The surface this binder covers on its target, a bacterial acyl dehydratase, has three parts: an exposed strand edge, a largely hydrophobic stretch of helices beside it, and loops carrying histidine and aspartate. The binder, a 64-residue miniprotein, lays one strand along that edge and two helices across the rest.

Target: MSTRPAPVVRTITQAQIDAYAEASGDHNPIHVDPAFAAATPFAGTIAHGMLVLALIGEMMFRAFGERWLASGKLKVRFKAPTRPGDTVTASAELLKRDGGVTEYAVQCANAASEVVIDGRATVTDA

Starting binder: DEEEIDPIEEEAIELLSSGSARAALKKLNEASFGFDSEIELSAKDDDGRAILRAALFYKREFLQ

In silico complex, binder last:
């Protein structure tokens, strides 16, 4: 029996984006300056890609704990921006289990069913 | 418990304080602007190890 990671759901807010900017040191105005961001093609602030990707990291850590931190791999593509107010769901589907390596298709999708991140995650058996 | 820091979280905080880890994270964030830009993180790489652990720090800071 394989562990299937439980989905992680989070509503991303400007306050969270601002806090992530402080923690990461990435203060690109597209994330934290509403006036600047409004004048871009995004027409408003957007979340850092790594903040949104952290939902997948959280999902995998909850399922695998230390195995995720010791052996985890992510290979993902960013498909669409996440905006303040978006509710994002990280989810995983088992693709294969082969020779002590378990591989999942992973994604983050918003409430409009738009895929924000998709890719693969792997974890190695102990 | 309000003040106990998991050793893994403590390591992530220390790594985030280094200039190289912050620079790597910033470059990965910038890559996310290019739609279909692919990134790869591995626990076996120093940067991947730091970033995967930092996700726990962000959970604690943001989700309580």
């Amino acid at each position: 029996m394989s562990t299937r990671p439980a989905p992680v759901v989070r509503t991303i807010t400007q306050a969270q984006i601002d806090a992530y900017a402080e923690a990461s040191g990435d203060h690109n105005p597209i994330h934290v300056d509403p006036a600047f961001a409004a004048a871009t093609p995004f027409a408003g602030t957007i979340a850092h890609g790594m903040l949104v990707l952290a939902l997948i990291g959280e999902m995998m850590f909850r399922a695998f704990g230390e195995r995720w931190l010791a052996s985890g791999k992510l290979k993902v593509r960013f498909k669409a921006p996440t905006r303040p107010g978006d509710t994002v769901t990280a989810s995983a589907e088992l693709l294969k289990r082969d020779g002590g390596v378990t591989e999942y298709a992973v994604q983050c999708a918003n409430a409009a069913s738009e895929v924000v991140i998709d890719g693969r995650a792997t974890v190695t058996d102990a | 418990d309000e003040e106990e820091i998991d050793p893994i979280e403590e390591e992530a905080i220390e790594l985030l304080s280094s200039g190289s880890a912050r620079a790597a994270l910033k470059k990965l964030n910038e890559a996310s602007f290019g739609f279909d830009s692919e990134i790869e993180l591995s626990a076996k790489d120093d940067d991947g190890r730091a970033i995967l652990r930092a996700a726990l720090f962000y959970k604690r800071e943001f989700l309580q």

All structures and binding changes here are computed, and none has been confirmed by measurement. Mutations are always in the binder, and the residues they contact belong to the target. Each mutant is built on, and compared with, the best design so far, called the working design.

## Mutant 1: Mostly the strand

Lys26 to Glu, Asp36 to Ser, Leu41 to Ala and Ser42 to Phe come together. Asp36 forms a salt bridge with the target's Lys79, Leu41 pairs backbones with Leu74, and the other two only graze the target.

The predicted interface is far worse than the starting design's. No reliable pose emerges, so the cause stays open.

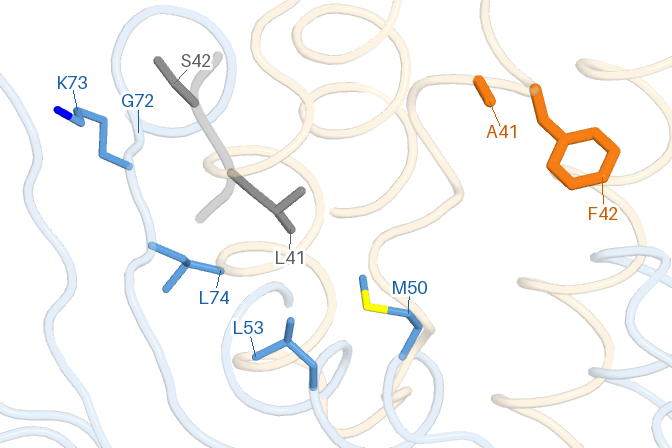
Leu41 to Ala and Ser42 to Phe, overlaid on the earlier pose near Gly72, Lys73 and Leu74, with old side chains gray, new ones orange and target residues blue. Each close-up shows one of several predicted models, with close polar atoms joined by dashes; a bond that most other predictions lack is treated as absent in the text.

## Mutant 2: Two helices and the strand

The mutations are Arg22 to Asn, Asn29 to Ile, Ile39 to Glu and Leu63 to Gln. The old residues contact, respectively, the target's Ser24; Asp26, His48 and Met50; Val76 and Phe78; and Arg10.

Predicted binding is far worse, and the complex cannot be placed with confidence. Losing Asn29's hydrogen bonds or putting a charge against Phe78 could each be costly.

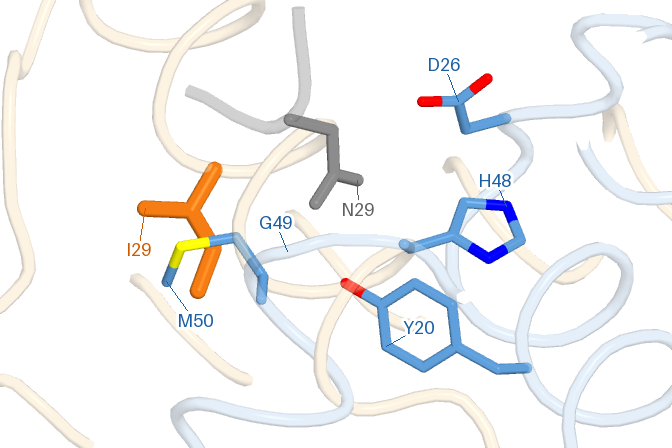
Asn29 to Ile, overlaid on the earlier pose near target Asp26, His48 and Met50.

## Mutant 3: Positions 32, 35, 56 and 62

This mutant combines Ser32 to Ala, Phe35 to Gly, Leu56 to His and Phe62 to Ile. Ser32 touches the target's Phe78, Phe35 spans Phe78 to Pro81, Leu56 meets Phe61 and Leu69, and Phe62 rests on Ala19.

Predicted binding improves greatly, and all four enter the working design. Ala32 meets His48, Gly35 gives up most contact, His56 keeps Phe61, and Ile62 reaches Gln16, Ala19 and Tyr20. Smaller side chains may let the binder settle better, though none can take individual credit.

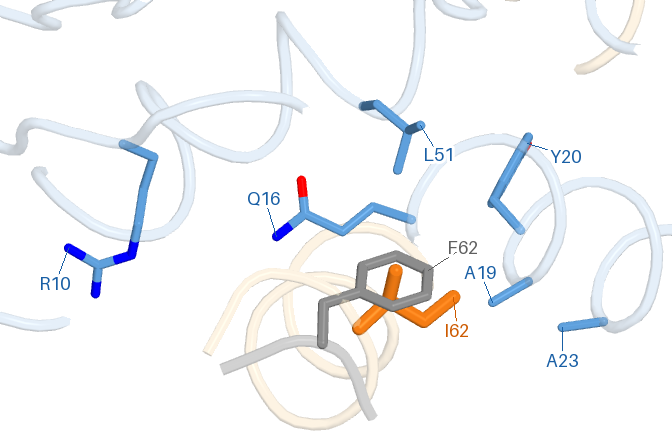
Phe62 to Ile beside target Gln16, Ala19 and Tyr20.

## Mutant 4: Two isoleucines

Ile39 to Met changes a neighbor of the target's Phe78, and Ile62 to Leu changes the contact with Gln16, Ala19 and Tyr20.

The predicted outcome is a large loss. Met39 keeps the same partners, but Leu62 trades Ala19 and Tyr20 for Leu51, and the binder's Asn29 also leaves Tyr20. Isoleucine's shape may suit this patch better.

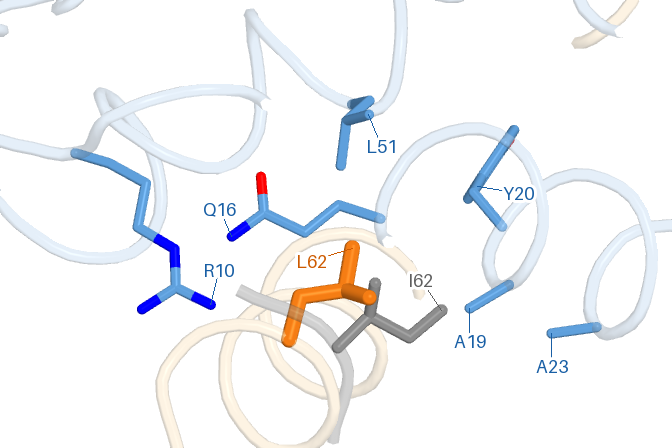
Ile62 to Leu near target Gln16, Ala19, Tyr20 and Leu51.

## Mutant 5: Across the interface

Next come Ile8 to Phe, Leu28 to Met, Asp36 to Ile and His56 to Ile. Ile8 touches the target's Leu69; Leu28 touches Gly49, Met50, Leu53 and Phe78; Asp36 bridges to Lys79; and His56 meets Phe61.

The modelled interface is far worse than the working design's. Without a dependable pose, contacts cannot explain why.

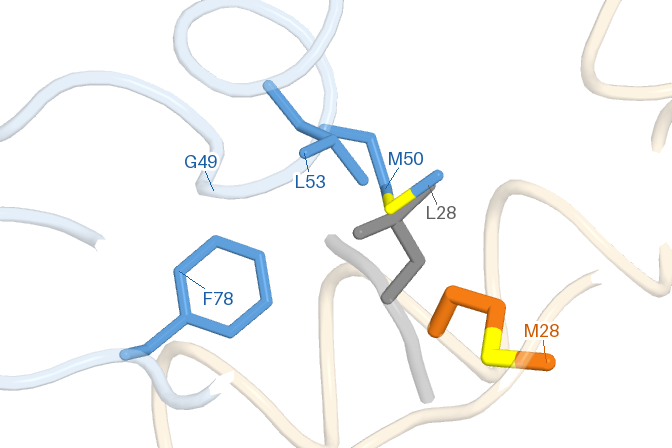
Leu28 to Met among target Gly49, Met50, Leu53 and Phe78.

## Mutant 6: The second helix

Leu25 to Phe enlarges a residue that brushes the target's Tyr20 and Met50. Phe33 to Val shrinks one lying against Ile30, Phe42 and Ile46.

Binding is predicted to be worse. Phe25 sits on Met50, but Val33 retains only Phe42, perhaps being too short to cover this hydrophobic patch.

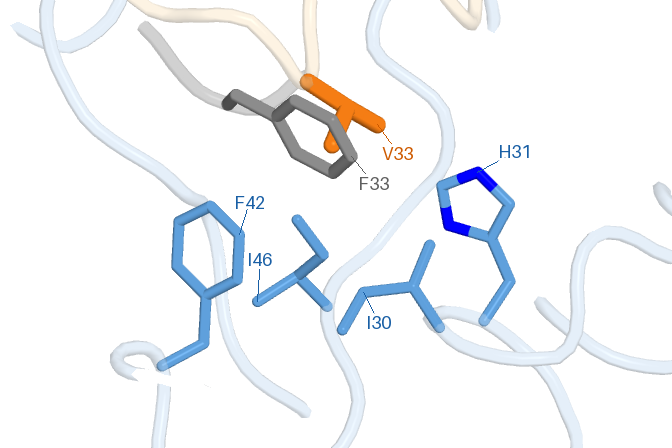
Phe33 to Val near target Ile30, Phe42 and Ile46.

## Mutant 7: Positions 32, 42, 52 and 53

The changes are Ala32 to Ile, Ser42 to Ala, Leu52 to Ile and Arg53 to Tyr. Ala32 contacts the target's His48, Ser42 skims Gly72 and Lys73, Leu52 meets Trp68 and Gly72, and Arg53 lies on Leu69.

Predicted binding declines sharply, leaving no trustworthy pose. Crowding by Ile32 is one possibility.

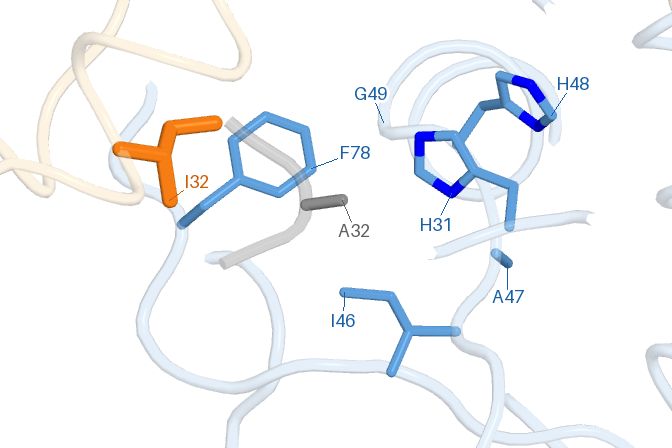
Ala32 to Ile, overlaid on the earlier pose near target His48, Gly49 and Phe78.

## Mutant 8: From strand to third helix

Here Leu41 to Met joins Lys44 to Pro, Ala54 to Ser and Tyr58 to Ser. Leu41 pairs with the target's Leu74, Tyr58 lies against Tyr20 and Met50, and the others make only glancing contact.

The prediction is a large loss, with the binder's placement uncertain. Removing Tyr58's ring or constraining the loop with proline might contribute.

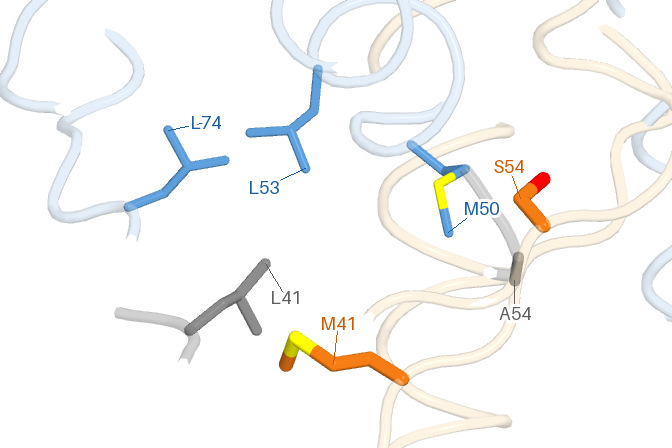
Leu41 to Met and Ala54 to Ser, overlaid on the earlier pose near target Met50, Leu53 and Leu74.

## Mutant 9: Two rings

His56 to Trp alters the contact with the target's Phe61, and Tyr58 to Leu the one with Tyr20 and Met50.

The computed interface is far worse. Trp56 finds no new partner despite its bulk, while Leu58 loses Met50, suggesting that it fills less of the site.

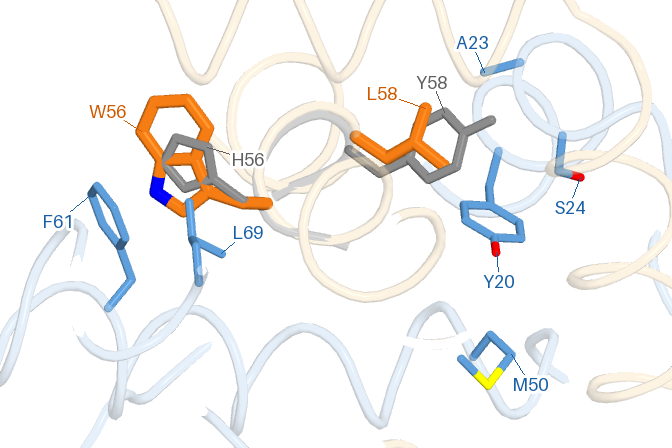
Tyr58 to Leu and His56 to Trp near target Tyr20, Met50 and Phe61.

## Mutant 10: Two valines

The pair is Glu9 to Val and Leu28 to Val. Glu9 has no steady partner, while Leu28 touches the target's Gly49, Met50, Leu53 and Phe78.

Predicted binding is better, and both are carried forward. Val9 remains out of contact, Val28 keeps only Met50, and the binder's Ile51 replaces its Ala55 against Met50. The contacts offer no clear reason for the gain.

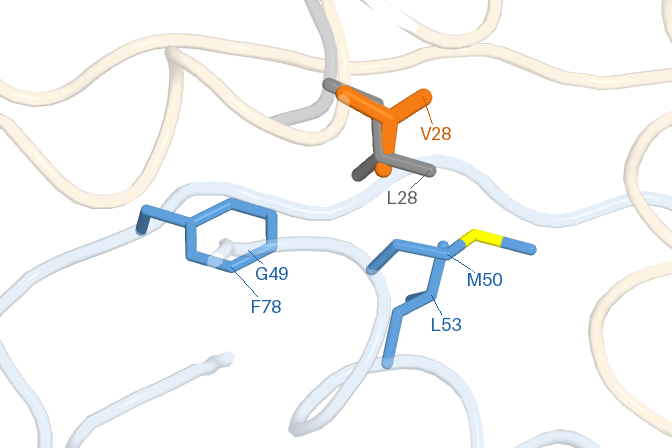
Leu28 to Val among target Gly49, Met50, Leu53 and Phe78.

## Mutant 11: Two glutamates

Glu38 to Leu and Glu40 to Tyr both change the strand. Glu38 forms salt bridges with the target's Lys75 and Arg77, and Glu40 rests on Lys75.

Modelled binding falls steeply, and no convincing pose remains. This positively charged edge probably prefers acidic partners.

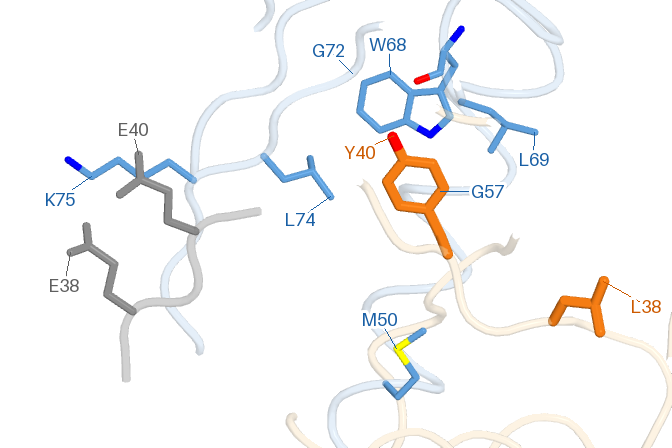
Glu38 to Leu and Glu40 to Tyr, overlaid on the earlier pose near target Leu74 and Lys75.

## Mutant 12: Two leucines

Ile8 to Leu changes the contact with the target's Phe61 and Leu69, and Phe33 to Leu the one with Ile30 and Ile46.

A large loss is predicted. Leu33 keeps both partners, but Leu8 merely grazes Glu66, and the binder's Asn29 slips off Tyr20. Similar chemistry apparently does not guarantee a similar fit.

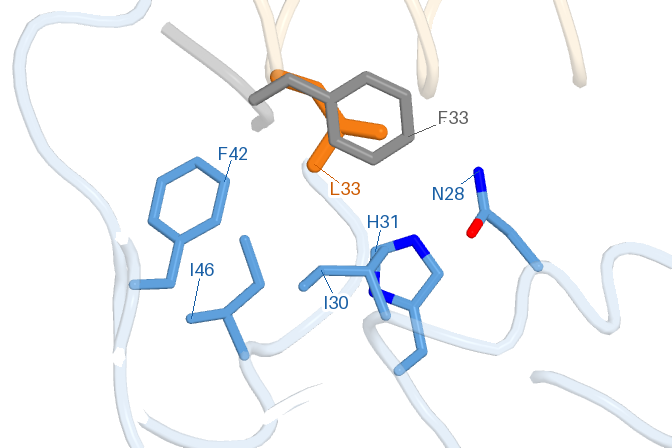
Phe33 to Leu beside target Ile30 and Ile46.

## Mutant 13: Positions 33 and 38

Phe33 to Gln comes with Glu38 to Asp. Phe33 touches the target's Ile30 and Ile46, while Glu38 bridges to Lys75 and Arg77.

The predicted interface is far worse. Gln33 trades Ile46 for Phe42, Asp38 keeps only the Arg77 salt bridge, and the binder's Asn29 again leaves Tyr20. Both a polar residue on a greasy patch and a shorter acid could hurt.

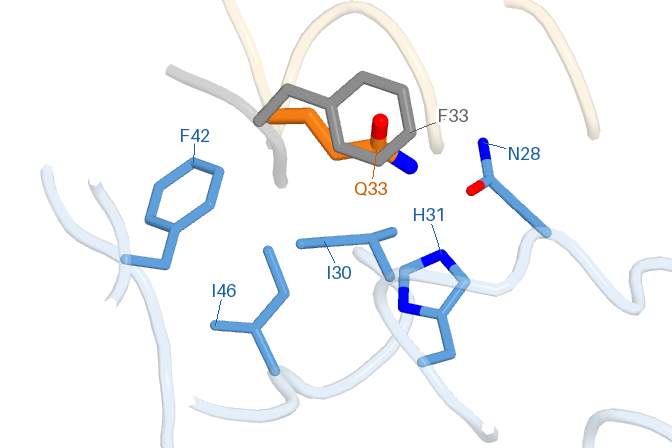
Phe33 to Gln near target Ile30, Phe42 and Ile46.

## Mutant 14: Positions 36 and 39

The mutations are Asp36 to Thr and Ile39 to Val. Asp36 bridges to the target's Lys79, and Ile39 pairs with Val76 and leans on Phe78.

Predicted binding is essentially unaffected, and the working design stays as it is. Thr36 has no steady contact, while Val39 keeps both partners. The Lys79 salt bridge seems dispensable.

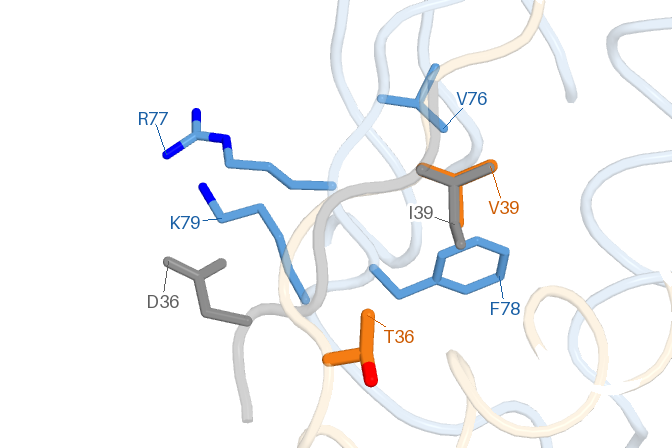
Ile39 to Val and Asp36 to Thr along target Val76 to Lys79.

## Mutant 15: Two polar residues

Asn29 to Leu is paired with Lys59 to Ala. Asn29 hydrogen-bonds to the target's Tyr20, Asp26 and Gly49. Lys59 forms a salt bridge with Glu58 but lies near the like charges of Arg10 and Arg62.

Predicted binding declines greatly. Ala59 still touches Glu58, without the salt bridge, and Leu29 touches only His31. Leucine's side chain cannot hydrogen-bond, which likely matters in this polar site.

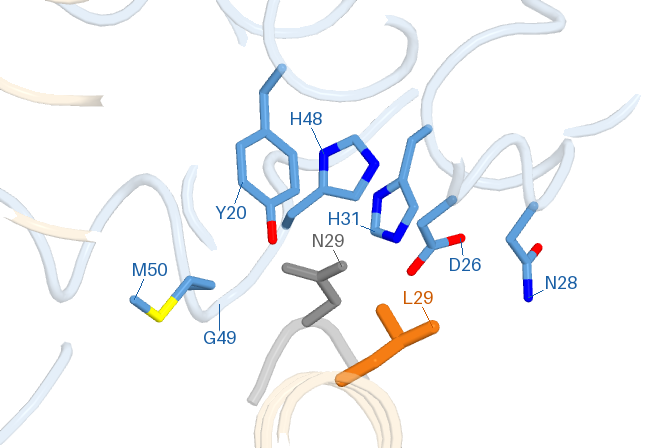
Asn29 to Leu near target Tyr20, Asp26, His31 and Gly49.

## Mutant 16: Loop and helix end

The changes are Ala43 to Asn and Leu63 to Tyr. Ala43 nestles against the target's Ala70, Ser71 and Gly72, and Leu63 touches Gln16 and Leu51.

The predicted outcome is a loss. Asn43 adds hydrogen bonds to the Trp68 and Gly72 backbone, and Tyr63 reaches Arg10 and Leu55. However, the binder's Leu52 leaves Trp68 and Gly72, so the larger residues may displace useful packing.

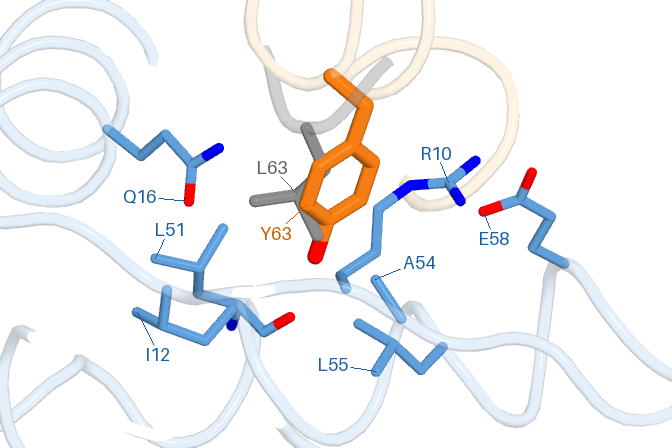
Leu63 to Tyr near target Arg10, Gln16, Leu51 and Leu55.

## Mutant 17: The third helix

Ala55 to Arg enlarges a residue facing the target's Ala54. Tyr58 to Phe removes a hydroxyl from the ring against Tyr20, Ala23 and Met50.

The modelled interface is far worse. Arg55 gains a salt bridge with Glu58, but Phe58 retains only Tyr20, which the binder's Asn29 loses. Arginine may wedge the helix away, or the hydroxyl may matter.

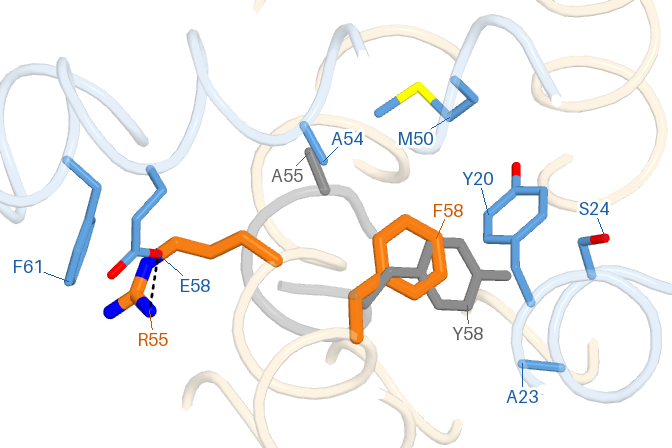
Tyr58 to Phe and Ala55 to Arg near target Tyr20, Met50, Ala54 and Glu58.

## Mutant 18: Positions 5 and 59

Ile5 to Leu accompanies Lys59 to Trp. Ile5 has no steady partner, and Lys59 bridges to the target's Glu58, close to Arg10 and Arg62.

Predicted binding is better, and both are kept. Leu5 remains out of contact, while Trp59 spreads over Val8, Arg10, Leu55 and Glu58. The binder's His56 also gains a hydrogen bond to Glu58. Replacing a repelled charge with a broad ring is the likely benefit, though it is not tested alone.

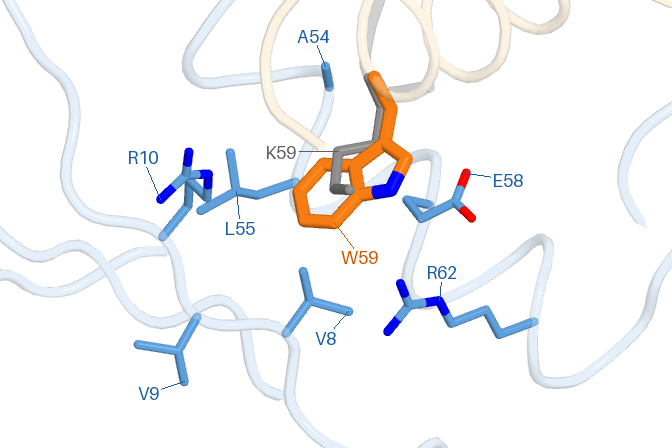
Lys59 to Trp against target Val8, Arg10, Leu55 and Glu58.

## What the predictions favor

The best design combines mutants 3, 10 and 18, and is predicted to bind far better than the start.

Final binder: DEEELDPIVEEAIELLSSGSARAALKKVNEAAFGGDSEIELSAKDDDGRAILRAAHFYWREILQ

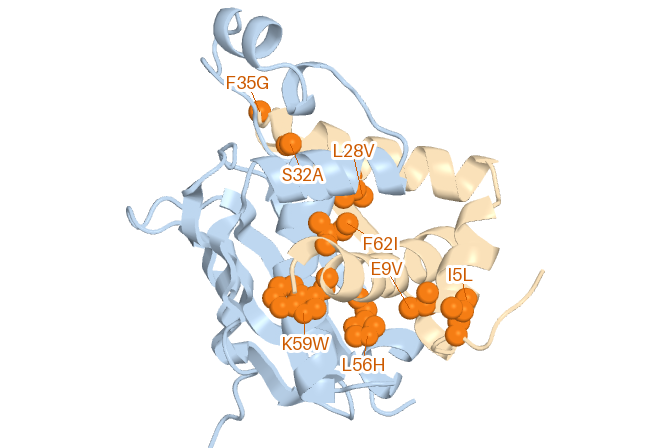
The final complex, with the target pale blue, the binder pale orange and side chains that differ from the start as orange spheres.

Since mutations come in groups, each preference is an inference. The predictions favor a strand paired with the target's Gly72 to Phe78, with glutamates at binder positions 38 and 40 facing Arg77 and Lys75, and Ile or Val at 39 against Phe78.

On the helices, they favor Asn29 hydrogen-bonded to the target's Tyr20 and Asp26, Phe33 on Ile30, and Ile8 on Phe61 and Leu69. Tyr58 and Ile62 cover the target's Tyr20, and Trp59 covers Val8, Arg10 and Leu55. Small residues appear to suit binder positions 28, 32, 43 and 55.

The changes to avoid are hydrophobic replacements for Asn29, removal of both strand glutamates, smaller residues at 33 or 58, and added bulk that wins a polar contact while disturbing the packing around it.